Sequence changes in a 93-residue minibinder against a bacterial transporter ATPase

The target is the ATPase component of an ABC-type nitrate/sulfonate/bicarbonate transport system from Bacillota, and the sequence shown may be one domain of it.

Target sequence: MTALLSLTDIEKSYRFTSGEGMTALEGINLEINNQEFIAIVGPSGCGKTTLLKLVSGLIQPSKGSITVDGQPLQKSHRHLLGMVFQQPALLPWRKVVDNVLLPSEIRGQNLTQARASAYELLDMVGLKDFIHRKPQELSYGMQQRVSICRALISDPKILLMDEPFASLDAITRFELSHLLLDIWSVKQTTVLFVTHNIQEAVFLADRIIVMTPRPGRIAAIIDVPLPRPRKEEHLYEQDFSICAKTVHELLGSNAL

Starting binder sequence: MSKEDKKFQRMVKRIDEVEEEYKKELKKNEKKAKKKFKKAFKRLEKVLKEELEGDKKDKIIKEMRKYKKAALKEAKGFYKKFKAFVELLYTLL

The two are predicted to dock like this:
């Protein structure tokens, strides 16, 4: 089978005005298949966000290549991507529904059809009664639900998420984790989810990519042994705790 | 990499430069940092006008101006919100 996303011998290096160089990532080889849920974990500064930026095309690799559906990553592939950031980045003067529609509006897509889709997405995330409200009327967790809808409006093949739940309390994170898995199962999208939270990674993902400290390398790829659909009871099972311990130990052994 | 991709990568690099200039000045003086940010934003806006084409560029620039104005009223977190919004716009182009 041909991978949806393939990173081959990726390096990302920077040269500062002082003339000093810094390598953020090196030797990255990774294949991601259609409809996988991939989590990326690693210590602060390990290049997790740099990896997402490379896949999104926000930055270019210093060495190596990235392919999408077997073709070199190009500007034309951006329509296949949805992005969710740690900051929801909602436009405060626009209604909730109009924030969700922003990608369709900028890309010149049919807004009548897109509006119907926006209503369906907002209903799916439990915001039906807030469609005409403004972002300031929403909790931070509700704002993240809106940003997820915005990322999904164009029906992307790949959803890229950069610590999307980092600012949320534990109860809200768990609620959004379940919601994200429900959306993922319905939309059949591929997810690349950057987090520092090991429990999120184990609960959500099919595979966990464990990164080394800078320069970031892949220390291990862990298959998560939990069945789908994920259930709250899985959090209390031995397989969950063993997997989380394995990831934790890998992070600790590479931190030095 | 296409000519358009190279121009877009230069625009993304300038966004990072604006970020760094703002962070350096913020430690010294918030009023001065906001003034320098406004000047750097004008340079970013000029780059966007030169690198983008068609009616969509004017609409994107208009939305960026609205976001800049709203975000400058919020002293805390302005930088993170502005960067996230600009990166969002980039993924949509």
């Amino acid at each position: 089978m041909t991978a949806l996303l393939s990173l081959t011998d990726i390096e990302k290096s920077y040269r500062f005005t002082s003339g000093e160089g810094m390598t953020a990532l090196e030797g990255i080889n990774l294949e991601i298949n259609n409809q996988e849920f991939i989590a990326i974990v690693g210590p602060s500064g390990c290049g997790k966000t740099t990896l997402l930026k490379l896949v999104s095309g926000l930055i270019q690799p210093s060495k190596g290549s990235i392919t999408v559906d077997g073709q070199p990553l190009q500007k034309s592939h951006r329509h296949l991507l949805g992005m969710v950031f740690q900051q929801p980045a909602l436009l405060p003067w626009r209604k909730v529904v109009d924030n969700v529609l922003l990608p369709s509006e900028i890309r010149g897509q049919n807004l009548t059809q897109a509006r119907a889709s926006a209503y369906e997405l907002l209903d799916m995330v439990g915001l039906k009664d807030f469609i005409h409200r403004k972002p300031q009327e929403l909790s931070y967790g509700m704002q993240q639900r809106v940003s997820i809808c915005r990322a999904l409006i164009s029906d992307p093949k790949i959803l890229l998420m950069d610590e999307p739940f980092a600012s949320l309390d534990a109860i809200t994170r768990f609620e959004l984790s379940h919601l994200l898995l429900d959306i993922w199962s319905v939309k059949q999208t591929t997810v690349l989810f950057v987090t520092h939270n090991i429990q999120e990674a184990v609960f959500l993902a099919d595979r966990i990519i464990v990164m080394t400290p800078r320069p970031g390398r892949i220390a291990a790829i862990i298959d998560v042994p939990l069945p789908r659909p994920r259930k709250e009871e899985h959090l209390y099972e031995q397989d969950f705790s063993i997997c989380a311990k394995t990831v934790h130990e890998l992070l600790g052994s590479n931190a030095l | 990499m296409s000519k358009e991709d190279k121009k877009f990568q230069r625009m993304v690099k300038r966004i990072d430069e604006v970020e760094e200039e703002y962070k350096k000045e913020l430690k010294k003086n918030e009023k001065k940092a906001k003034k320098k940010f406004k000047k750097a934003f004008k340079r970013l806006e000029k780059v966007l006008k030169e690198e983008l084409e068609g009616d969509k560029k004017d609409k994107i620039i208009k939305e960026m101006r609205k976001y800049k104005k709203a975000a400058l009223k919020e002293a805390k977190g302005f930088y993170k919100k502005f960067k996230a919004f600009v990166e969002l716009l980039y993924t949509l182009l």

Both the complexes and the effects on binding described here are computed from models, and no experiment has yet tested them.

The first round changes three binder residues: glutamine 9 to isoleucine on helix 1, and phenylalanine 85 to histidine and glutamate 87 to histidine on helix 4. The set is predicted to impair binding, so the starting design remains the parent sequence. Neither the old side chains nor the new ones can be assigned trustworthy contacts, because the model does not settle on a reliable placement of the binder in either case. The contacts therefore give no reason for the loss.

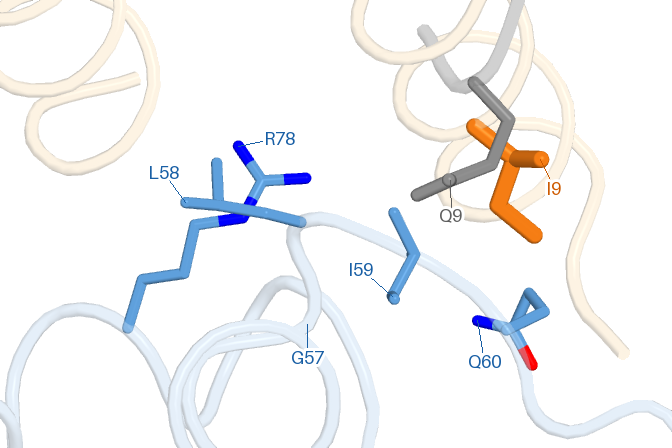
Close-up of glutamine 9 to isoleucine, with the old side chain in gray, the new one in orange and target residues Gly57, Leu58, Ile59, Gln60 and Arg78 in blue. Only one of the repeated predictions is pictured each time, with dashes for its possible hydrogen bonds; the discussion ignores those that don't recur across predictions.

The second round combines alanine 70 to valine on helix 3 with leucine 92 to tryptophan near the end of helix 4. The pair is predicted to improve binding, and both mutations enter the parent sequence. The binder now has a placement that can be read. Val70 rests against target Pro92 and Trp93, while binder Trp92 covers target Leu102, Pro103, Ile106 and Arg150, and its backbone hydrogen-bonds to target Arg107. Both new side chains are larger and nonpolar, which probably suits these largely nonpolar surroundings, though the round does not separate their contributions.

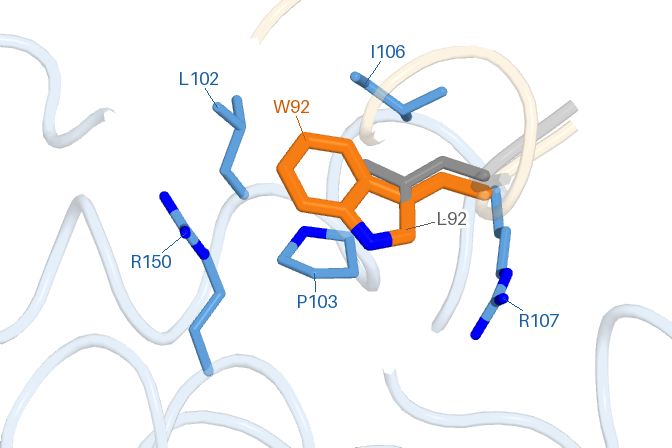
Close-up of leucine 92 to tryptophan beside target residues Leu102, Pro103, Ile106, Arg107 and Arg150.

Helix 4 changes at two places in the third round, with alanine 84 to glutamine and leucine 88 to tryptophan. This combination is predicted to impair binding and is dropped. In the parent sequence, Ala84 sits against target Phe85, and Leu88 lies against target Met83 and Phe85. With both replaced, the model loses its reliable placement. The added size of the two side chains may be more than this contact can take, but the round cannot say which one matters.

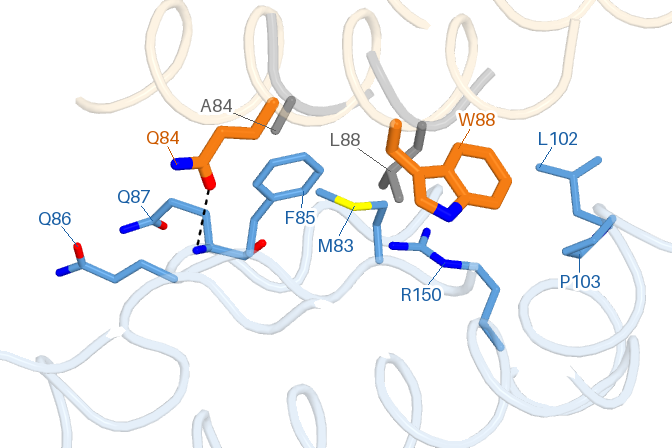
Close-up of alanine 84 to glutamine and leucine 88 to tryptophan, with target residues Met83, Phe85, Gln86, Gln87, Leu102, Pro103 and Arg150.

The fourth round carries lysine 66 to tyrosine on helix 3, with leucine 88 to glutamine and tryptophan 92 to valine on helix 4. It is predicted to impair binding severely, and the parent sequence stands. Beforehand, Lys66 lies along target Trp93, Leu88 meets Met83 and Phe85, and binder Trp92 covers the target's Leu102, Pro103, Ile106 and Arg150. None of these contacts can be placed with confidence afterwards. Two of the mutations plausibly weaken nonpolar contact, one by introducing polarity and the other by shrinking a large side chain, but the three effects are not separated.

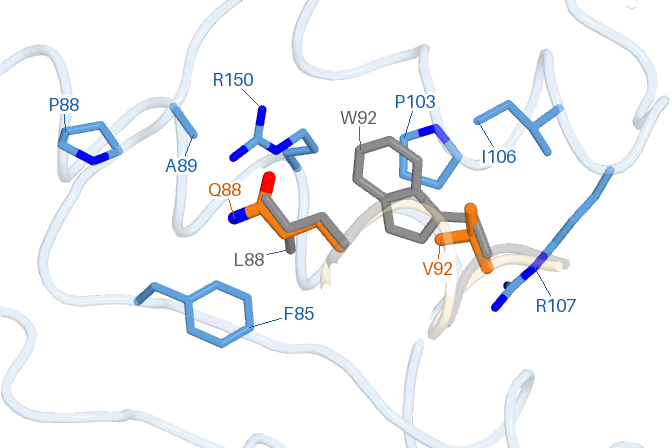
Close-up of leucine 88 to glutamine and tryptophan 92 to valine, with target residues Phe85, Pro88, Ala89, Pro103, Ile106, Arg107 and Arg150.

Three polar residues change in the fifth round: glutamate 4 to tryptophan and glutamine 9 to histidine on helix 1, and glutamate 63 to histidine on helix 3. Together they are predicted to improve binding, and all three are carried forward. The exchange has costs, since Glu4 gives up a salt bridge with target Lys75 and Glu63 gives up one with target Arg94. Trp4 only grazes Lys75 and Arg78. His63, however, packs against Leu91 and Arg94, and His9 keeps its contact with Gln60 while its side chain gains hydrogen bonds to the backbone of Gly57 and Leu58. Those new polar contacts may help offset the lost salt bridges.

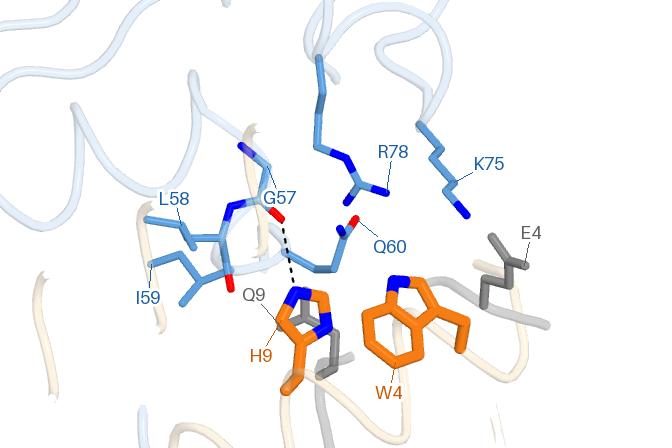
Close-up of glutamate 4 to tryptophan and glutamine 9 to histidine near target residues Gly57, Leu58, Ile59, Gln60, Lys75 and Arg78.

The sixth round pairs aspartate 16 to glutamate on helix 1 with tyrosine 67 to tryptophan on helix 3. It is predicted to leave binding about where it was, and neither mutation is kept. Asp16 has no lasting partner on the target, whereas Glu16 forms a salt bridge with Lys53. Tyr67 already packs on target Leu91 and Trp93, and Trp67 adds Pro92. Elsewhere, the backbone of binder Tyr90 gains a hydrogen bond to Arg78, but His9 loses its packing on Gln60. Gains and losses may roughly cancel.

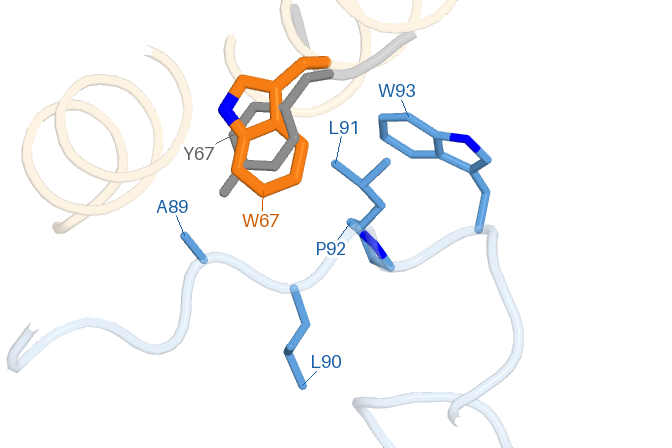
Close-up of tyrosine 67 to tryptophan, with target residues Ala89, Leu90, Leu91, Pro92 and Trp93.

In the seventh round the same tyrosine 67 to tryptophan mutation is joined by arginine 14 to lysine on helix 1. Again the predicted binding is essentially unchanged, and the parent sequence is retained. Residue 14 has no steady contact with the target in either form, and its positive charge is preserved. Trp67 keeps Leu91 and Trp93 and also reaches target Ala89 and Leu90. Since tyrosine is already aromatic and in place, the larger ring may have little left to add.

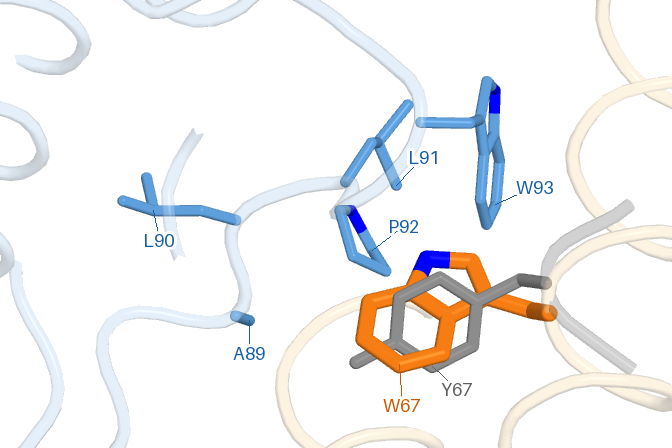
Close-up of tyrosine 67 to tryptophan in this round, again with target residues Ala89, Leu90, Leu91, Pro92 and Trp93.

The eighth round changes lysine 81 to asparagine and leucine 88 to isoleucine, both on helix 4. The predicted effect on binding is negligible, so the parent sequence does not change. Residue 81 only brushes target Gln87 and Ala89, before and after. Ile88 still packs on Phe85 but no longer on Met83, and His9 loses its contact with Gln60. Isoleucine is as nonpolar as leucine and similar in size, which probably explains why the exchange is tolerated.

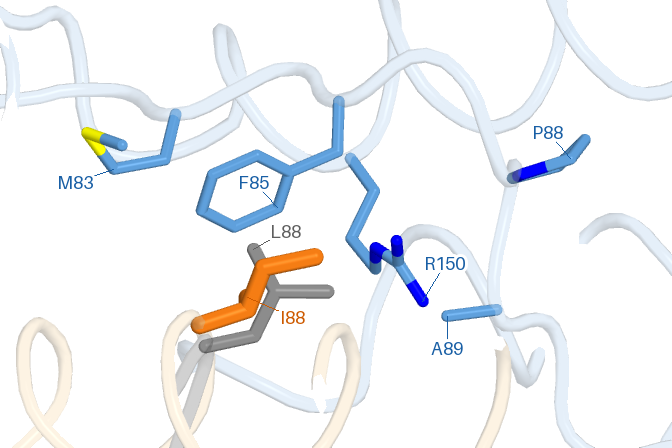
Close-up of leucine 88 to isoleucine beside target residues Met83, Phe85, Pro88, Ala89 and Arg150.

Three mutations near the end of the binder make up the ninth round: lysine 83 to arginine, tyrosine 90 to lysine and leucine 93 to aspartate. The combination is predicted to impair binding severely and is discarded. In the parent sequence, Lys83 sits uncomfortably near target Lys53, a like charge, and Leu93 only skims Lys75, Arg78 and Ile106. Tyr90 does much more: it packs on Gly57, Leu58 and Arg78 and hydrogen-bonds to Arg78 and to the backbone of Gly57. No reliable placement survives the changes. Losing the aromatic ring at position 90 is a likely contributor, though not an isolated one.

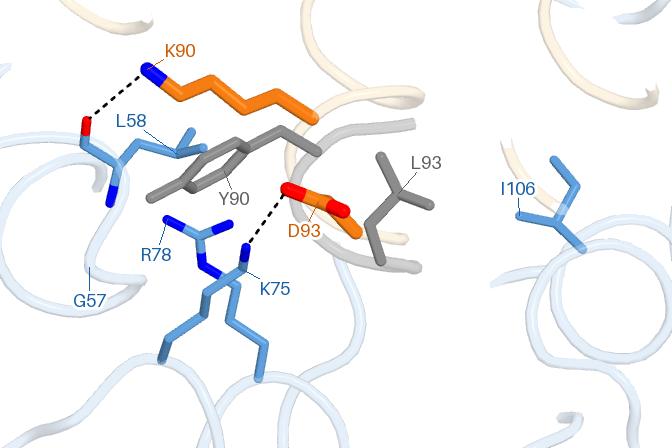
Close-up of tyrosine 90 to lysine and leucine 93 to aspartate, with target residues Gly57, Leu58, Lys75, Arg78 and Ile106.

The tenth round again alters tyrosine 90, this time to serine, together with glutamate 87 to lysine. It is predicted to impair binding, and the parent sequence stays in place. Glu87 had formed a salt bridge with target Lys53 and packed on Leu58 and Phe85; Lys87 keeps only Phe85 and sets a positive charge beside Lys53. Ser90 merely touches Leu58 and Arg78. The salt bridge between binder Asp5 and Arg78 also disappears. The reversed charge at position 87 and the missing ring at position 90 could both contribute.

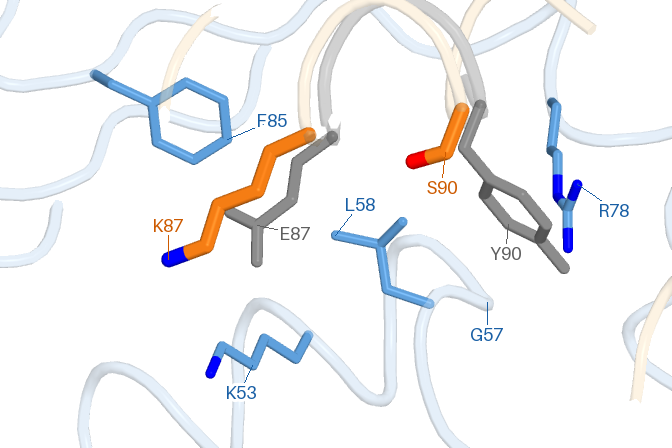
Close-up of glutamate 87 to lysine and tyrosine 90 to serine near target residues Lys53, Gly57, Leu58, Arg78 and Phe85.

The eleventh round combines glutamate 25 to alanine on helix 1 with lysine 66 to glycine and tyrosine 67 to tryptophan on helix 3. Binding is predicted to stay much the same, and none of the three is adopted. Residue 25 touches nothing on the target in either form. Gly66 has no side chain to lay along Trp93 and only grazes it, while Trp67 spreads over Ala89, Leu91, Pro92 and Trp93. His63 also gains a hydrogen bond to target Glu105. The broader contact at position 67 may compensate for what is lost at position 66.

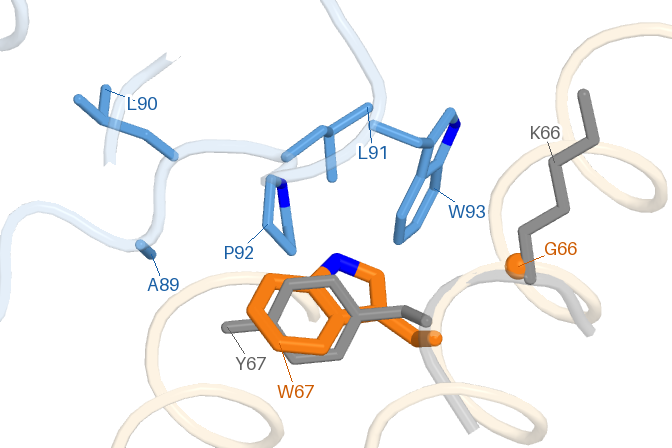
Close-up of lysine 66 to glycine and tyrosine 67 to tryptophan, with target residues Ala89, Leu90, Leu91, Pro92 and Trp93.

In the twelfth round, aspartate 5 becomes glutamate on helix 1, while lysine 83 becomes glutamine and leucine 89 becomes phenylalanine on helix 4. The set is predicted to impair binding and goes no further. Judged locally, the changes look harmless: Glu5 keeps the salt bridge with Arg78 and adds packing on Lys75, Gln83 removes a like charge near Lys53, and binder Phe89 packs on Ile106, which Leu89 scarcely reached. Yet His9 loses Gln60, His63 loses Arg94 and Tyr67 loses Trp93. The contacts do not show which mutation is responsible for these losses.

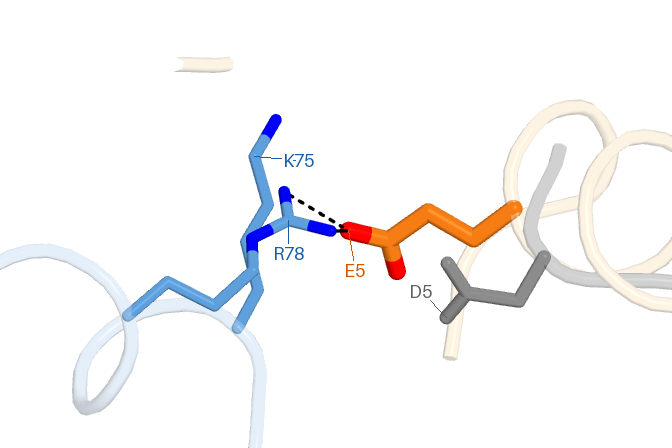
Close-up of aspartate 5 to glutamate beside target residues Lys75 and Arg78.

The thirteenth round tests tyrosine 67 to tryptophan alongside lysine 80 to glutamate on helix 4. The predicted change in binding is too small to matter, and the parent sequence continues. Trp67 now lies against all five target residues from Ala89 to Trp93, compared with two for Tyr67. Lys80 packs on Gln87, which Glu80 only brushes. As before, a wider aromatic surface at position 67 brings no clear predicted gain.

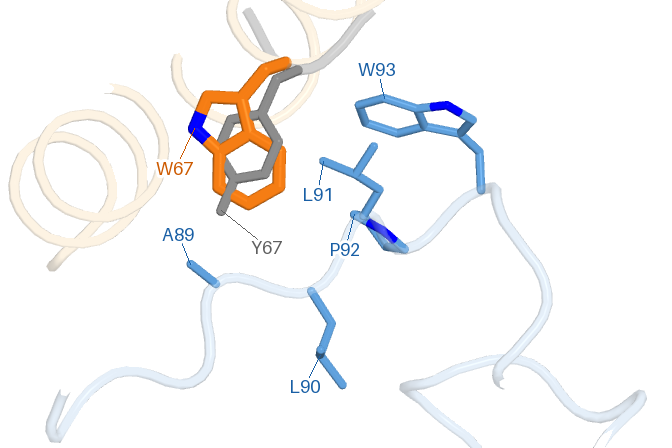
Close-up of tyrosine 67 to tryptophan, with target residues Ala89, Leu90, Leu91, Pro92 and Trp93.

The fourteenth round places three mutations on helix 4: alanine 84 to asparagine, leucine 88 to methionine and tyrosine 90 to glutamate. It is predicted to impair binding severely, so the parent sequence is kept. Ala84 had been skimming Phe85, Gln87 and Ala89 on the target, Leu88 had packed on Met83 and Phe85, and Tyr90 had held Gly57, Leu58 and Arg78. The model no longer finds a dependable placement. Loss of the aromatic ring at position 90 again offers a plausible partial reason, even though glutamate could in principle attract Arg78.

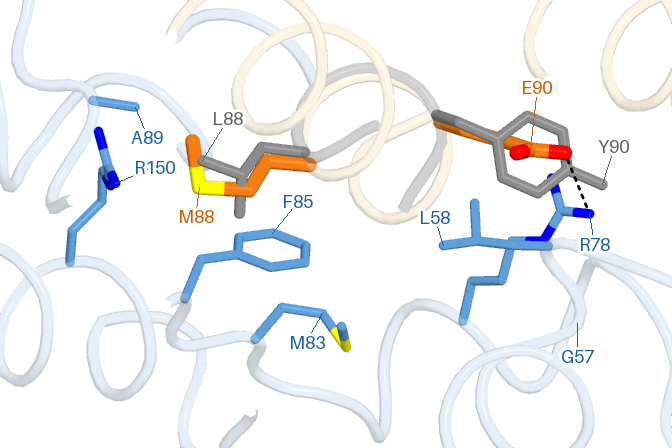
Close-up of leucine 88 to methionine and tyrosine 90 to glutamate, with target residues Gly57, Leu58, Arg78, Met83, Phe85, Ala89 and Arg150.

The fifteenth round joins glutamate 19 to leucine on helix 1 with tryptophan 92 to leucine, which restores the starting residue at position 92. The pair is predicted to improve binding by a large margin, and both mutations enter the parent sequence. Residue 19 has no steady target contact in either form. Leu92 still packs on Leu102, Pro103 and Ile106, but gives up Arg150 and the backbone hydrogen bond to Arg107. The whole binder shifts: Phe8 reaches Arg78, Val12 reaches Leu58 and His9 hydrogen-bonds to Gln60, while Met1, Asp5 and Tyr67 each lose a contact. The smaller side chain may permit this shift, but the round does not isolate it.

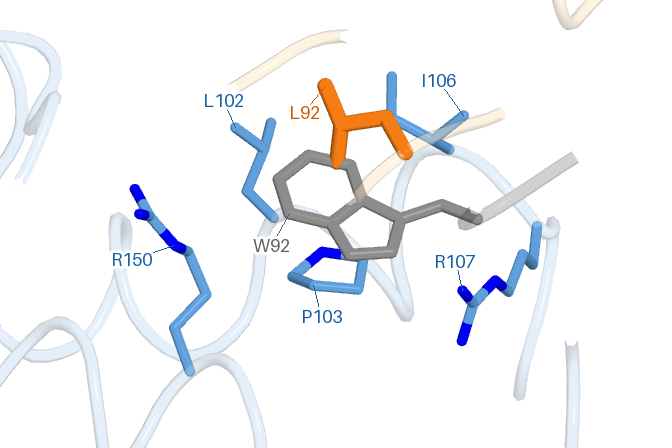
Close-up of tryptophan 92 to leucine beside target residues Leu102, Pro103, Ile106, Arg107 and Arg150.

The sixteenth round returns to lysine 66 to glycine and tyrosine 67 to tryptophan, now in the shifted binder. Here the pair is predicted to impair binding severely, and it is rejected. Gly66 barely reaches Trp93, whereas Trp67 gains Leu91 and Pro92. Asp5 recovers its salt bridge with Arg78, but Phe8 loses Arg78 and His9 loses its hydrogen bonds to Gln60 and to the backbone of Gly57. Losing those helix 1 contacts may outweigh the local gains, though why the pair disturbs them is unclear.

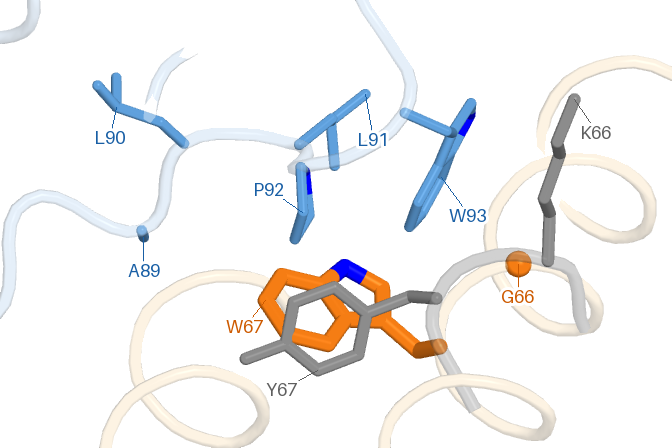
Close-up of lysine 66 to glycine and tyrosine 67 to tryptophan, with target residues Ala89, Leu90, Leu91, Pro92 and Trp93.

The best design overall is therefore the parent sequence left by the fifteenth round. It differs from the start by Trp4, His9, Leu19, His63 and Val70, and is predicted to bind far better.

Final binder sequence: MSKWDKKFHRMVKRIDEVLEEYKKELKKNEKKAKKKFKKAFKRLEKVLKEELEGDKKDKIIKHMRKYKKVALKEAKGFYKKFKAFVELLYTLL

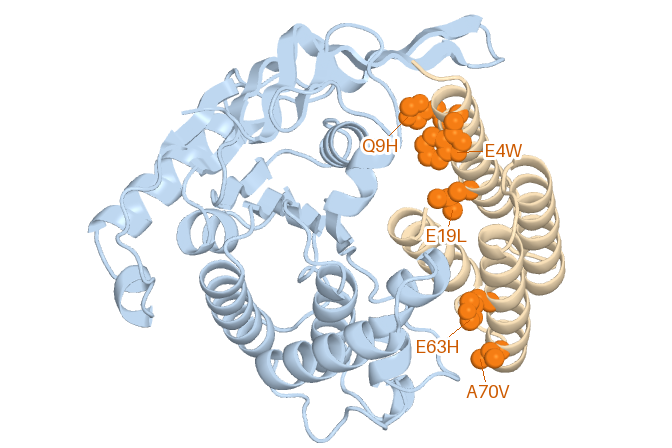
The whole final complex, with the target in pale blue, the binder in pale orange and the side chains that differ from the start as orange spheres.

For this target, the predictions favor a binder that presents nonpolar side chains at positions 70, 88 and 92, facing the stretch around Leu91 to Trp93 and the patch formed by Leu102, Pro103 and Ile106. Leucine serves well at 92 in the final placement; tryptophan accompanied an earlier gain, and valine a severe loss. At 88, leucine or isoleucine is the safer choice. Position 90 calls for tyrosine, since lysine, serine and glutamate all appear in losing rounds, although never alone. Position 67 needs an aromatic residue, and tyrosine is sufficient. Histidine at 9 offers hydrogen bonds near Gly57 and Gln60, and histidine at 63 can meet both Leu91 and Glu105. An acidic residue suits positions 16 and 87, close to Lys53, although in the final model only Asp16 forms that salt bridge. The predictions advise against a positive charge at 87, larger polar residues at 84 and the combined change of Lys66 and Tyr67 in the final binder. Because most mutations were tried in company, these preferences are best treated as starting points for single-residue tests.